# Nanobody variants against an archaeal exodeoxyribonuclease VII small subunit

The target was the exodeoxyribonuclease VII small subunit from Archaea.

Target sequence: MMTMNDKRYTDNIHRIEEIISQLDAGKLPPEEAKKLFGTAKNLIEECEAILNSYSGIIEEMSFVSAGT

Starting nanobody, numbered sequentially along the chain: QVQLQESGGGLVQPGGSLRLSCAASGFYFAFASMSWVRQAPGEGREWVSYIIPITGSTYYADSVKGRFTIARDNVKNTLYLLMDSLKSDDTAVYYCARFRRLLLRPPRPSGDAVWGQGTQVTVSS

The two are predicted to dock like this:
């Protein structure tokens, strides 16, 4: 079962992939492309924070049986 | 048409330096997950360095950390691997790779990717 952070991470990844697809298509006005690029940057940074929190938790609790 | 072309390999002595380049056409590096992967004779492919799209955050294999630097020039659409303090164990064919999926951590070398032709790096003593 997903936690709130797992769902948030997954939703963000999907949104970033959609944005990249739009940017890569090359059909957006420059102003909108810049806005979406900024949005993708913020989502990536949020995903990195989520991943870093998991790594820190796992490292601190590695002596505890945490599953896979 | 997506194309990747590596260059800059060669023969160097241990402790030497090289700069590898990967020129790309058909896509924008800013929106791509890019990696350097190497293959030594008789071995499988080993990821070396990785750069994520958009932010350009970088990652390195433990074996090269502190010695190699990945860099991306989005204007020239070129990926670089700056290699310092080279050792004989670094002898390999070096490939530049573009991965199809968004990966925020280094990918497996067998992932879904477009590969260049490779450039030979030989460190001999």
């Amino acid at each position: 079962m997903m936690t709130m952070n797992d769902k948030r991470y997954t939703d963000n990844i999907h949104r970033i992939e959609e944005i990249i697809s739009q940017l890569d298509a090359g059909k957006l006005p420059p102003e909108e492309a810049k806005k979406l690029f900024g949005t993708a940057k913020n989502l990536i940074e949020e995903c990195e924070a989520i991943l870093n929190s998991y790594s820190g938790i796992i490292e601190e609790m590695s002596f505890v049986s945490a599953g896979t | 048409q997506v194309q990747l072309q590596e260059s800059g390999g060669g023969l160097v002595q241990p402790g030497g330096s090289l700069r590898l380049s990967c020129a790309a056409s058909g896509f924008y590096f800013a929106f791509a997950s890019m990696s350097w992967v190497r293959q030594a004779p008789g071995e499988g492919r080993e990821w070396v360095s990785y750069i994520i799209p958009i932010t350009g955050s970088t990652y390195y294999a433990d074996s090269v950390k502190g010695r190699f630097t990945i860099a991306r020039d989005n204007v020239k659409n070129t990926l670089y691997l700056l290699m310092d303090s080279l050792k004989s164990d670094d002898t390999a064919v070096y490939y530049c790779a573009r991965f199809r999926r968004l990966l925020l951590r280094p990918p497996r070398p067998s992932g879904d990717a477009v590969w260049g032709q490779g450039t030979q790096v030989t460190v001999s003593s």

All structures and binding effects described here were computed, and none was measured in an experiment.

## Hydrophobic side chains of the three CDRs

In round 1, L102T in CDR3 was predicted to bind worse than the starting design. The leucine had rested against target I13, I16 and E17, whereas the threonine variant could not be placed reliably. Threonine is shorter and carries a hydroxyl, so it probably covered the two isoleucines less well.

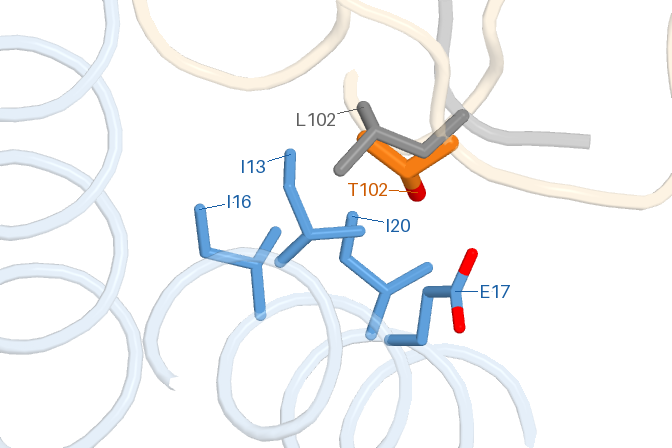
L102T is shown with the old side chain in gray, the new one in orange and target I13, I16, E17 and I20 in blue. Throughout, dashed lines are the polar contacts of just the one model drawn; the text counts only contacts that most of the models share.

In round 2, F31D in CDR1 was computed to be unfavorable. The phenylalanine had lain against target L23, D24 and F37, and no dependable complex emerged with aspartate. A carboxylate would plausibly give up the hydrophobic contact while bringing a like charge close to target D24.

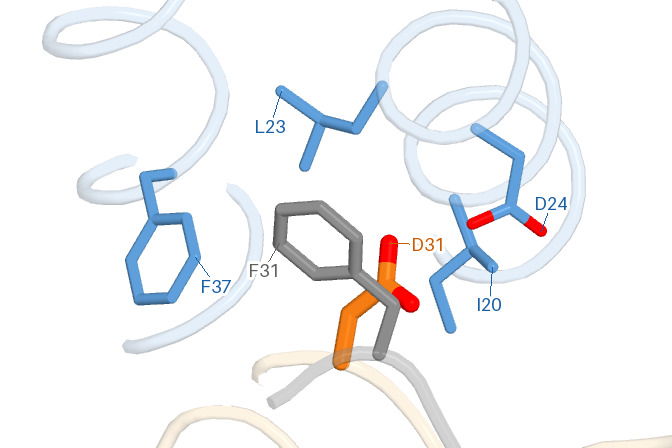
F31D is shown with target I20, L23, D24 and F37.

Round 3 tried L104R in CDR3, which was predicted to bind worse. The leucine had touched target I13 and C47, while the position of the arginine variant was uncertain. A long, charged side chain was likely a poor match for that nonpolar patch.

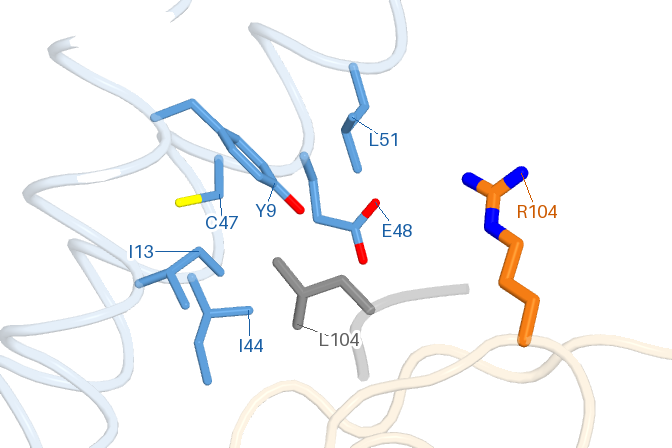
L104R is overlaid on the earlier design's pose, near target Y9, I13, C47, E48 and L51.

I54L in CDR2, the mutation of round 4, was also computed to be unfavorable. The isoleucine had fitted against target F37, A40, K41 and I44, and the leucine variant gave no trustworthy arrangement. The two residues are isomers, so shape seemed to matter: isoleucine branches at the beta carbon, and leucine one atom farther out.

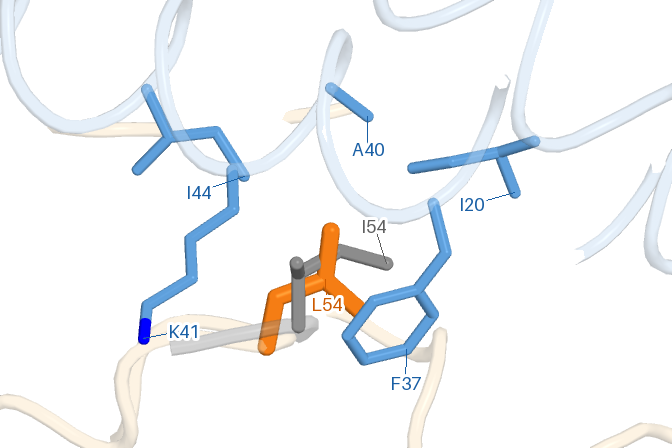
I54L appears beside target F37, A40, K41 and I44.

In round 5, L104F was predicted to bind worse, leaving the starting design as the parent. The model was too uncertain to show what replaced the leucine's contacts with target I13 and C47. Hydrophobicity alone was apparently not enough in this background.

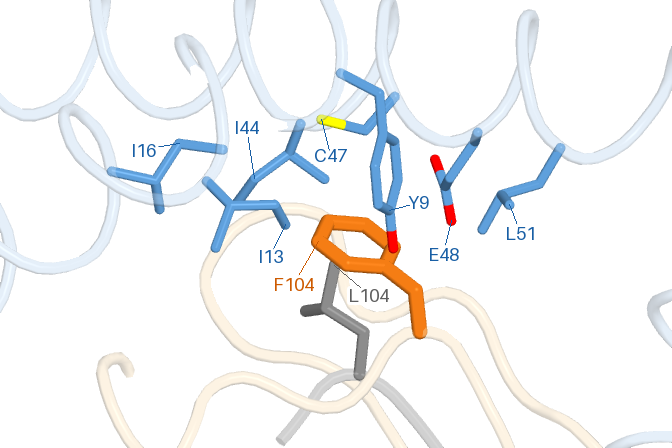
L104F is drawn among target Y9, I13, I44, C47 and L51.

## CDR2 and the target helix around I44

Round 6 combined I52V/I54V, which was predicted to bind better and became the parent. Binder I52 had only grazed target I44 and E48, and V52 grazed E48 alone. Binder V54 kept target K41 and I44 but let go of F37 and A40.

The nanobody also shifted on the target. Its Y28 now met target L23 and F37, and its F31 reached I20, while binder P53, T55 and L102 lost their packing against target I20, I44 and I13, respectively. Smaller side chains that kept the beta branch may have let CDR1 settle closer, although neither mutation could be credited separately.

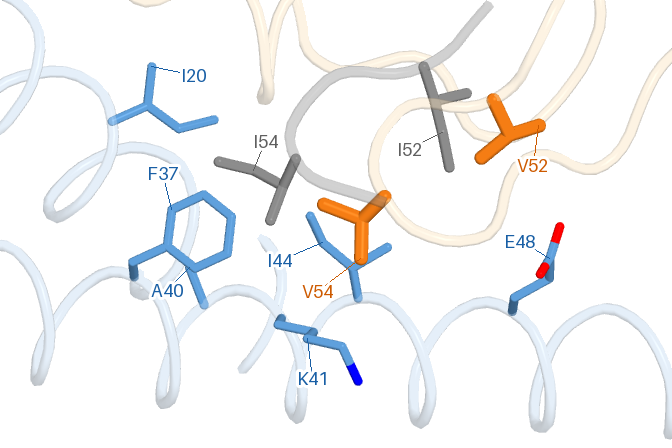
I52V/I54V is shown with target F37, A40, K41, I44 and E48.

In round 7, T55K/R101Y was computed to be strongly unfavorable. In the new parent, binder T55 lay against target E45 and E48 and hydrogen-bonded to E48, while R101 in CDR3 formed a salt bridge with target E17. The variant had no reliable placement. Tyrosine cannot keep that salt bridge, but both polar sites changed at once, so their shares of the loss were unclear.

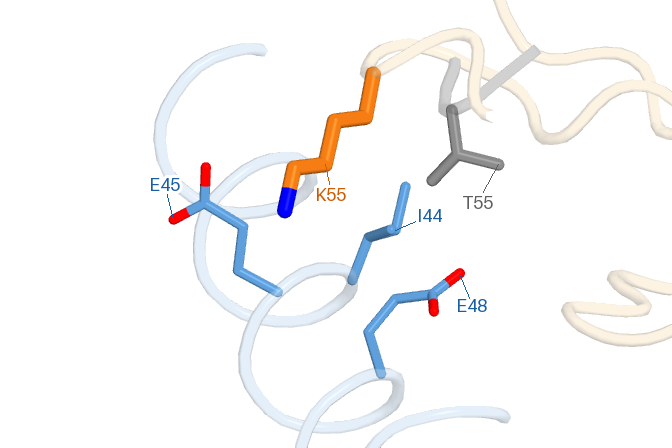
T55K is shown beside target I44, E45 and E48.

Round 8, T55N/P106K, was predicted to bind far worse. Binder P106 had made no steady contact with the target, and the variant's binding geometry was unresolved. Asparagine may have failed to reproduce the threonine's fit at target E45 and E48, or losing proline may have loosened CDR3.

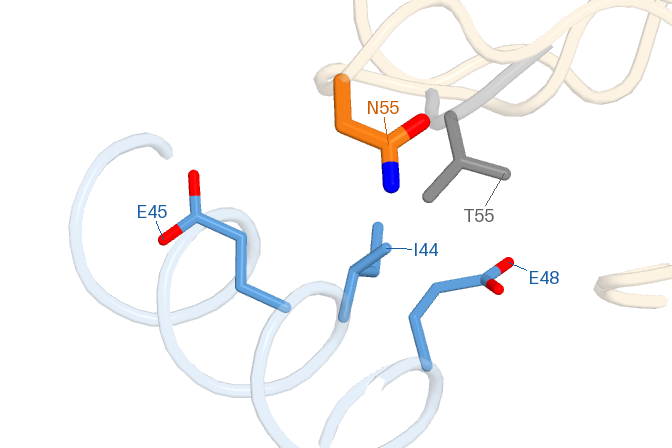
T55N is drawn with target I44, E45 and E48.

## CDR3 and the target helix around E17

In round 9, L102F was computed to be favorable and was carried forward. The leucine had contacted target I16 and E17, with a backbone hydrogen bond to E17. Phenylalanine kept these interactions and also reached target I20 and I44. The larger ring appeared to bridge hydrophobic surface on the two helices without disturbing the loop's backbone anchor.

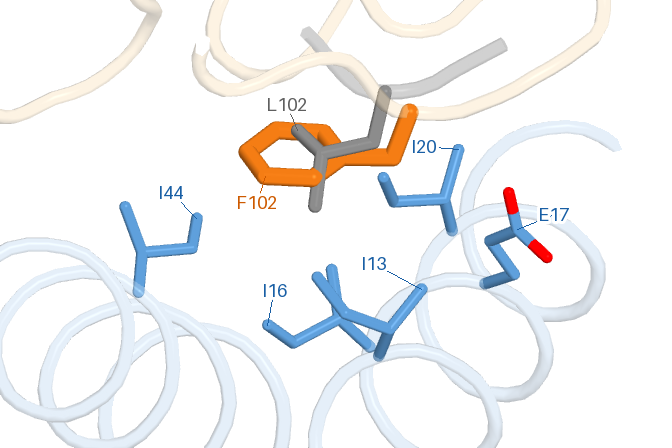
L102F is shown among target I13, I16, E17, I20 and I44.

F102S, in round 10, was predicted to bind far worse than this new parent. No convincing complex was obtained, and serine is too small to span target I16, I20 and I44 as the ring had. Together with the threonine result, this suggested that position 102 depended on nonpolar bulk.

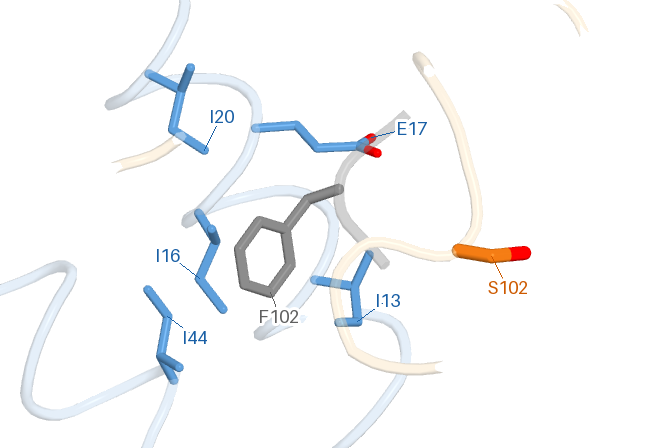
F102S is overlaid on the parent's pose, near target I16, E17, I20 and I44.

## The acidic edge and the neighboring hydrophobic face

Round 11 tested T55K alone, and it was computed to be strongly unfavorable. Where threonine had packed against target E45 and E48 and hydrogen-bonded to E48, lysine merely brushed E48. Binder S57 also lost its hydrogen bond to that glutamate, and a new contact between binder F102 and target I13 did not compensate.

A lysine beside two glutamates looks attractive, but the close fit of a short hydroxyl side chain seemed to count for more than charge. This mutation was therefore enough to produce a large loss without the R101Y that accompanied it in round 7.

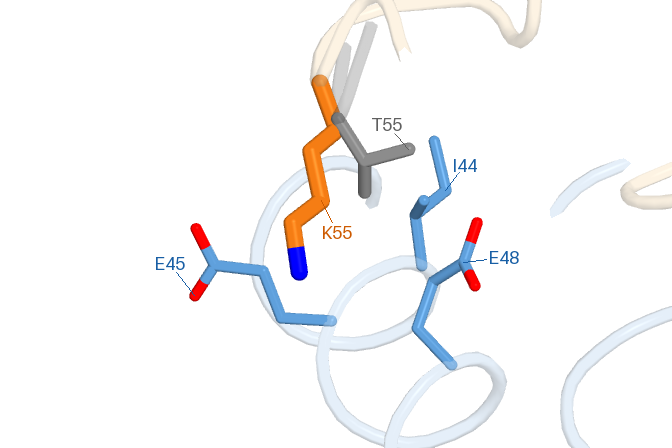
T55K appears next to target I44, E45 and E48.

In round 12, F31W/V52L was predicted to bind far worse. Binder F31 by then sat among target I20, L23, F37, A40 and I44, while V52 only skimmed target E48. The variant could not be positioned with confidence. Both mutations added bulk, so crowding was a reasonable explanation, though it could have arisen at either site.

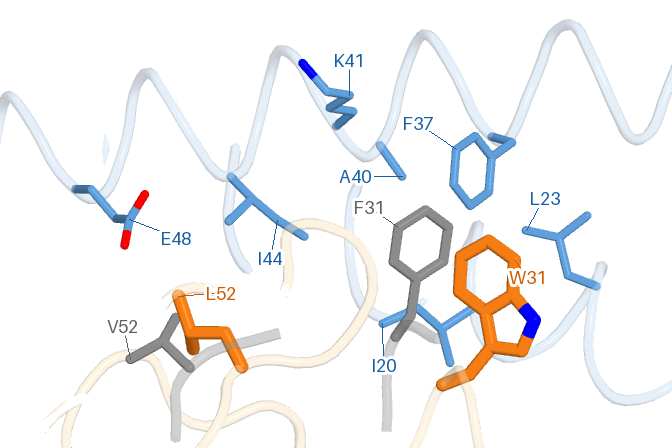
F31W/V52L is shown with target I20, L23, F37, A40, I44 and E48.

Y28L/L104R, in round 13, was computed to be strongly unfavorable. Binder Y28 had covered target L23 and F37, with a backbone hydrogen bond to D24, and binder L104 had nestled among target Y9, C47, E48 and L51. The new contacts could not be read reliably. Arginine at 104 had already been unfavorable alone, making it a likely contributor, but losing the ring at 28 may also have mattered.

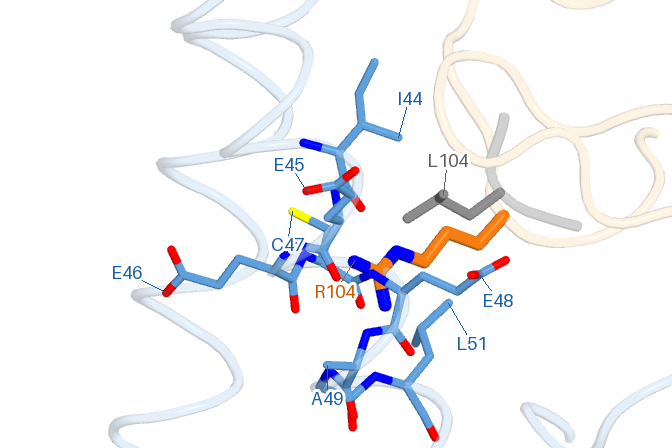
L104R is overlaid on the parent's pose, beside target I44, C47, E48 and L51.

In round 14, Y59N in CDR2 was predicted to bind far worse. The tyrosine had hydrogen-bonded to target E48 in the starting design, but it had no steady target contact in the parent, and asparagine made none either. Elsewhere, binder R105 lost its hydrogen bond to target N52, and binder F102 gained contact with target I13. These changes did not explain so large a loss.

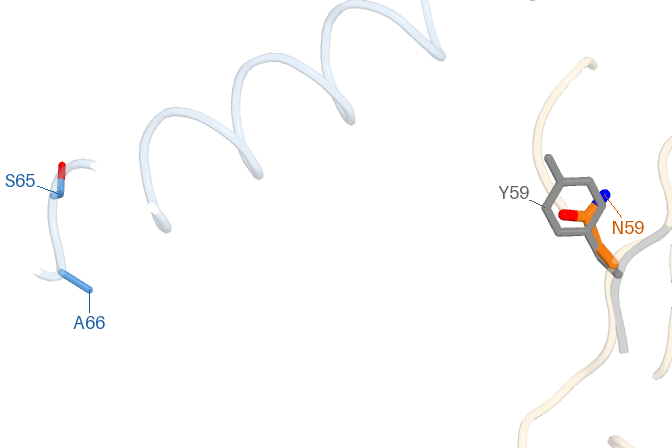
Y59N is drawn with target S65 and A66.

## CDR1 and CDR3 at the two ends of the site

Round 15 paired A30L/L104Y, which was predicted to bind about as well as the parent and was not kept. Binder L30 packed against target F37, which alanine had scarcely reached. Binder Y104 retained target Y9, C47, E48 and L51, added I13, and hydrogen-bonded to the backbone of I44. Binder F31 and V54 also picked up target K41 and E45, respectively.

The extra contacts brought no net gain, and the two mutations could have been neutral individually or could have offset each other. A ring at 104 was thus tolerated here, although phenylalanine had been unfavorable in the starting design.

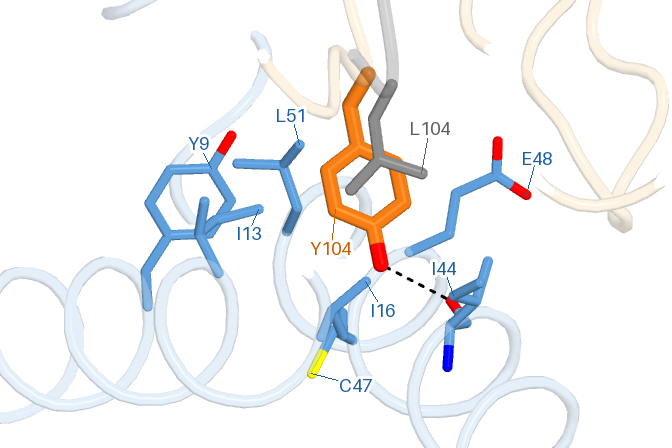
L104Y is shown among target Y9, I13, I44, C47, E48 and L51.

In round 16, F31M was computed to be favorable and was retained. Methionine kept the contacts with target I20, F37, A40 and I44 but gave up L23, and binder V54 regained target F37. Binder T55 lost its packing against target E48, and the hydrogen bonds from binder S57 to target E48 and from binder R105 to target N52 disappeared. A flexible nonpolar chain may have fitted this patch more comfortably than a rigid ring, enough to outweigh those losses.

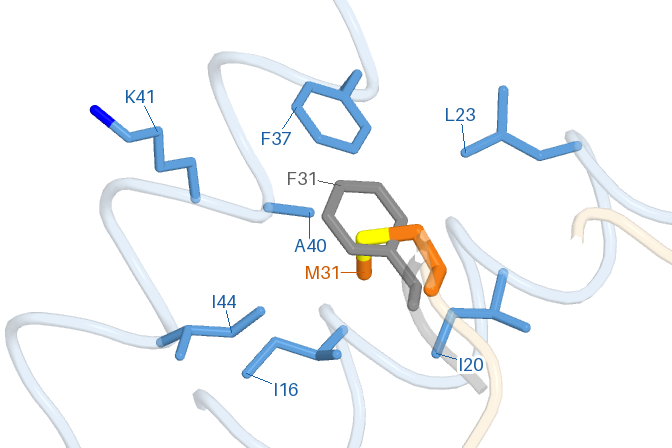
F31M is shown with target I20, L23, F37, A40 and I44.

## The whole interface

The best design of the series carried F31M/I52V/I54V/L102F. It was predicted to bind far better than the start, with moderate confidence in the modelled interface.

Final sequence: QVQLQESGGGLVQPGGSLRLSCAASGFYFAMASMSWVRQAPGEGREWVSYIVPVTGSTYYADSVKGRFTIARDNVKNTLYLLMDSLKSDDTAVYYCARFRRFLLRPPRPSGDAVWGQGTQVTVSS

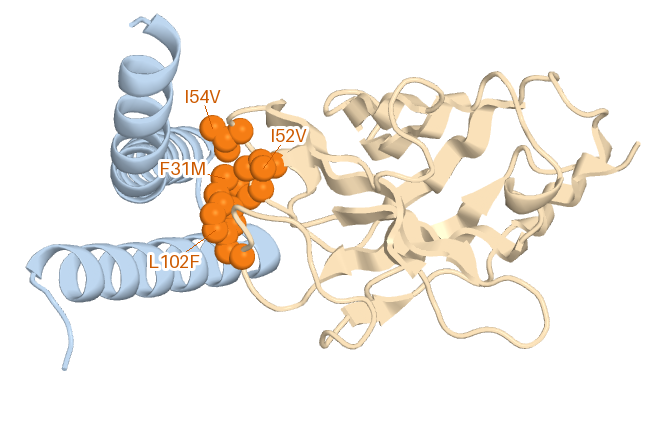
The final complex is shown with the target in pale blue, the binder in pale orange and the side chains that differ from the start as orange spheres.

The predictions favored closely fitted nonpolar side chains against the target's helices. At the center, they preferred a large hydrophobic residue at binder position 102, where phenylalanine spanned target I16, I20 and I44, and a flexible one at 31, where methionine met target I20, F37, A40 and I44. Small, beta-branched valines were favored as a pair at 52 and 54. Binder Y28 covered target L23 and F37 at one end, and leucine at 104 sufficed against target Y9, C47 and L51 at the other.

Around this core, binder R98, R101 and R105 formed modelled salt bridges with target D24, E17 and E48, respectively, although none was mutated alone. The predictions also favored keeping binder T55 and Y59, the latter for reasons the contacts left open. They disfavored small polar residues at 102, aspartate at 31, arginine at 104, leucine at 54 in the starting background, and lysine at 55 despite the acidic surface beside it.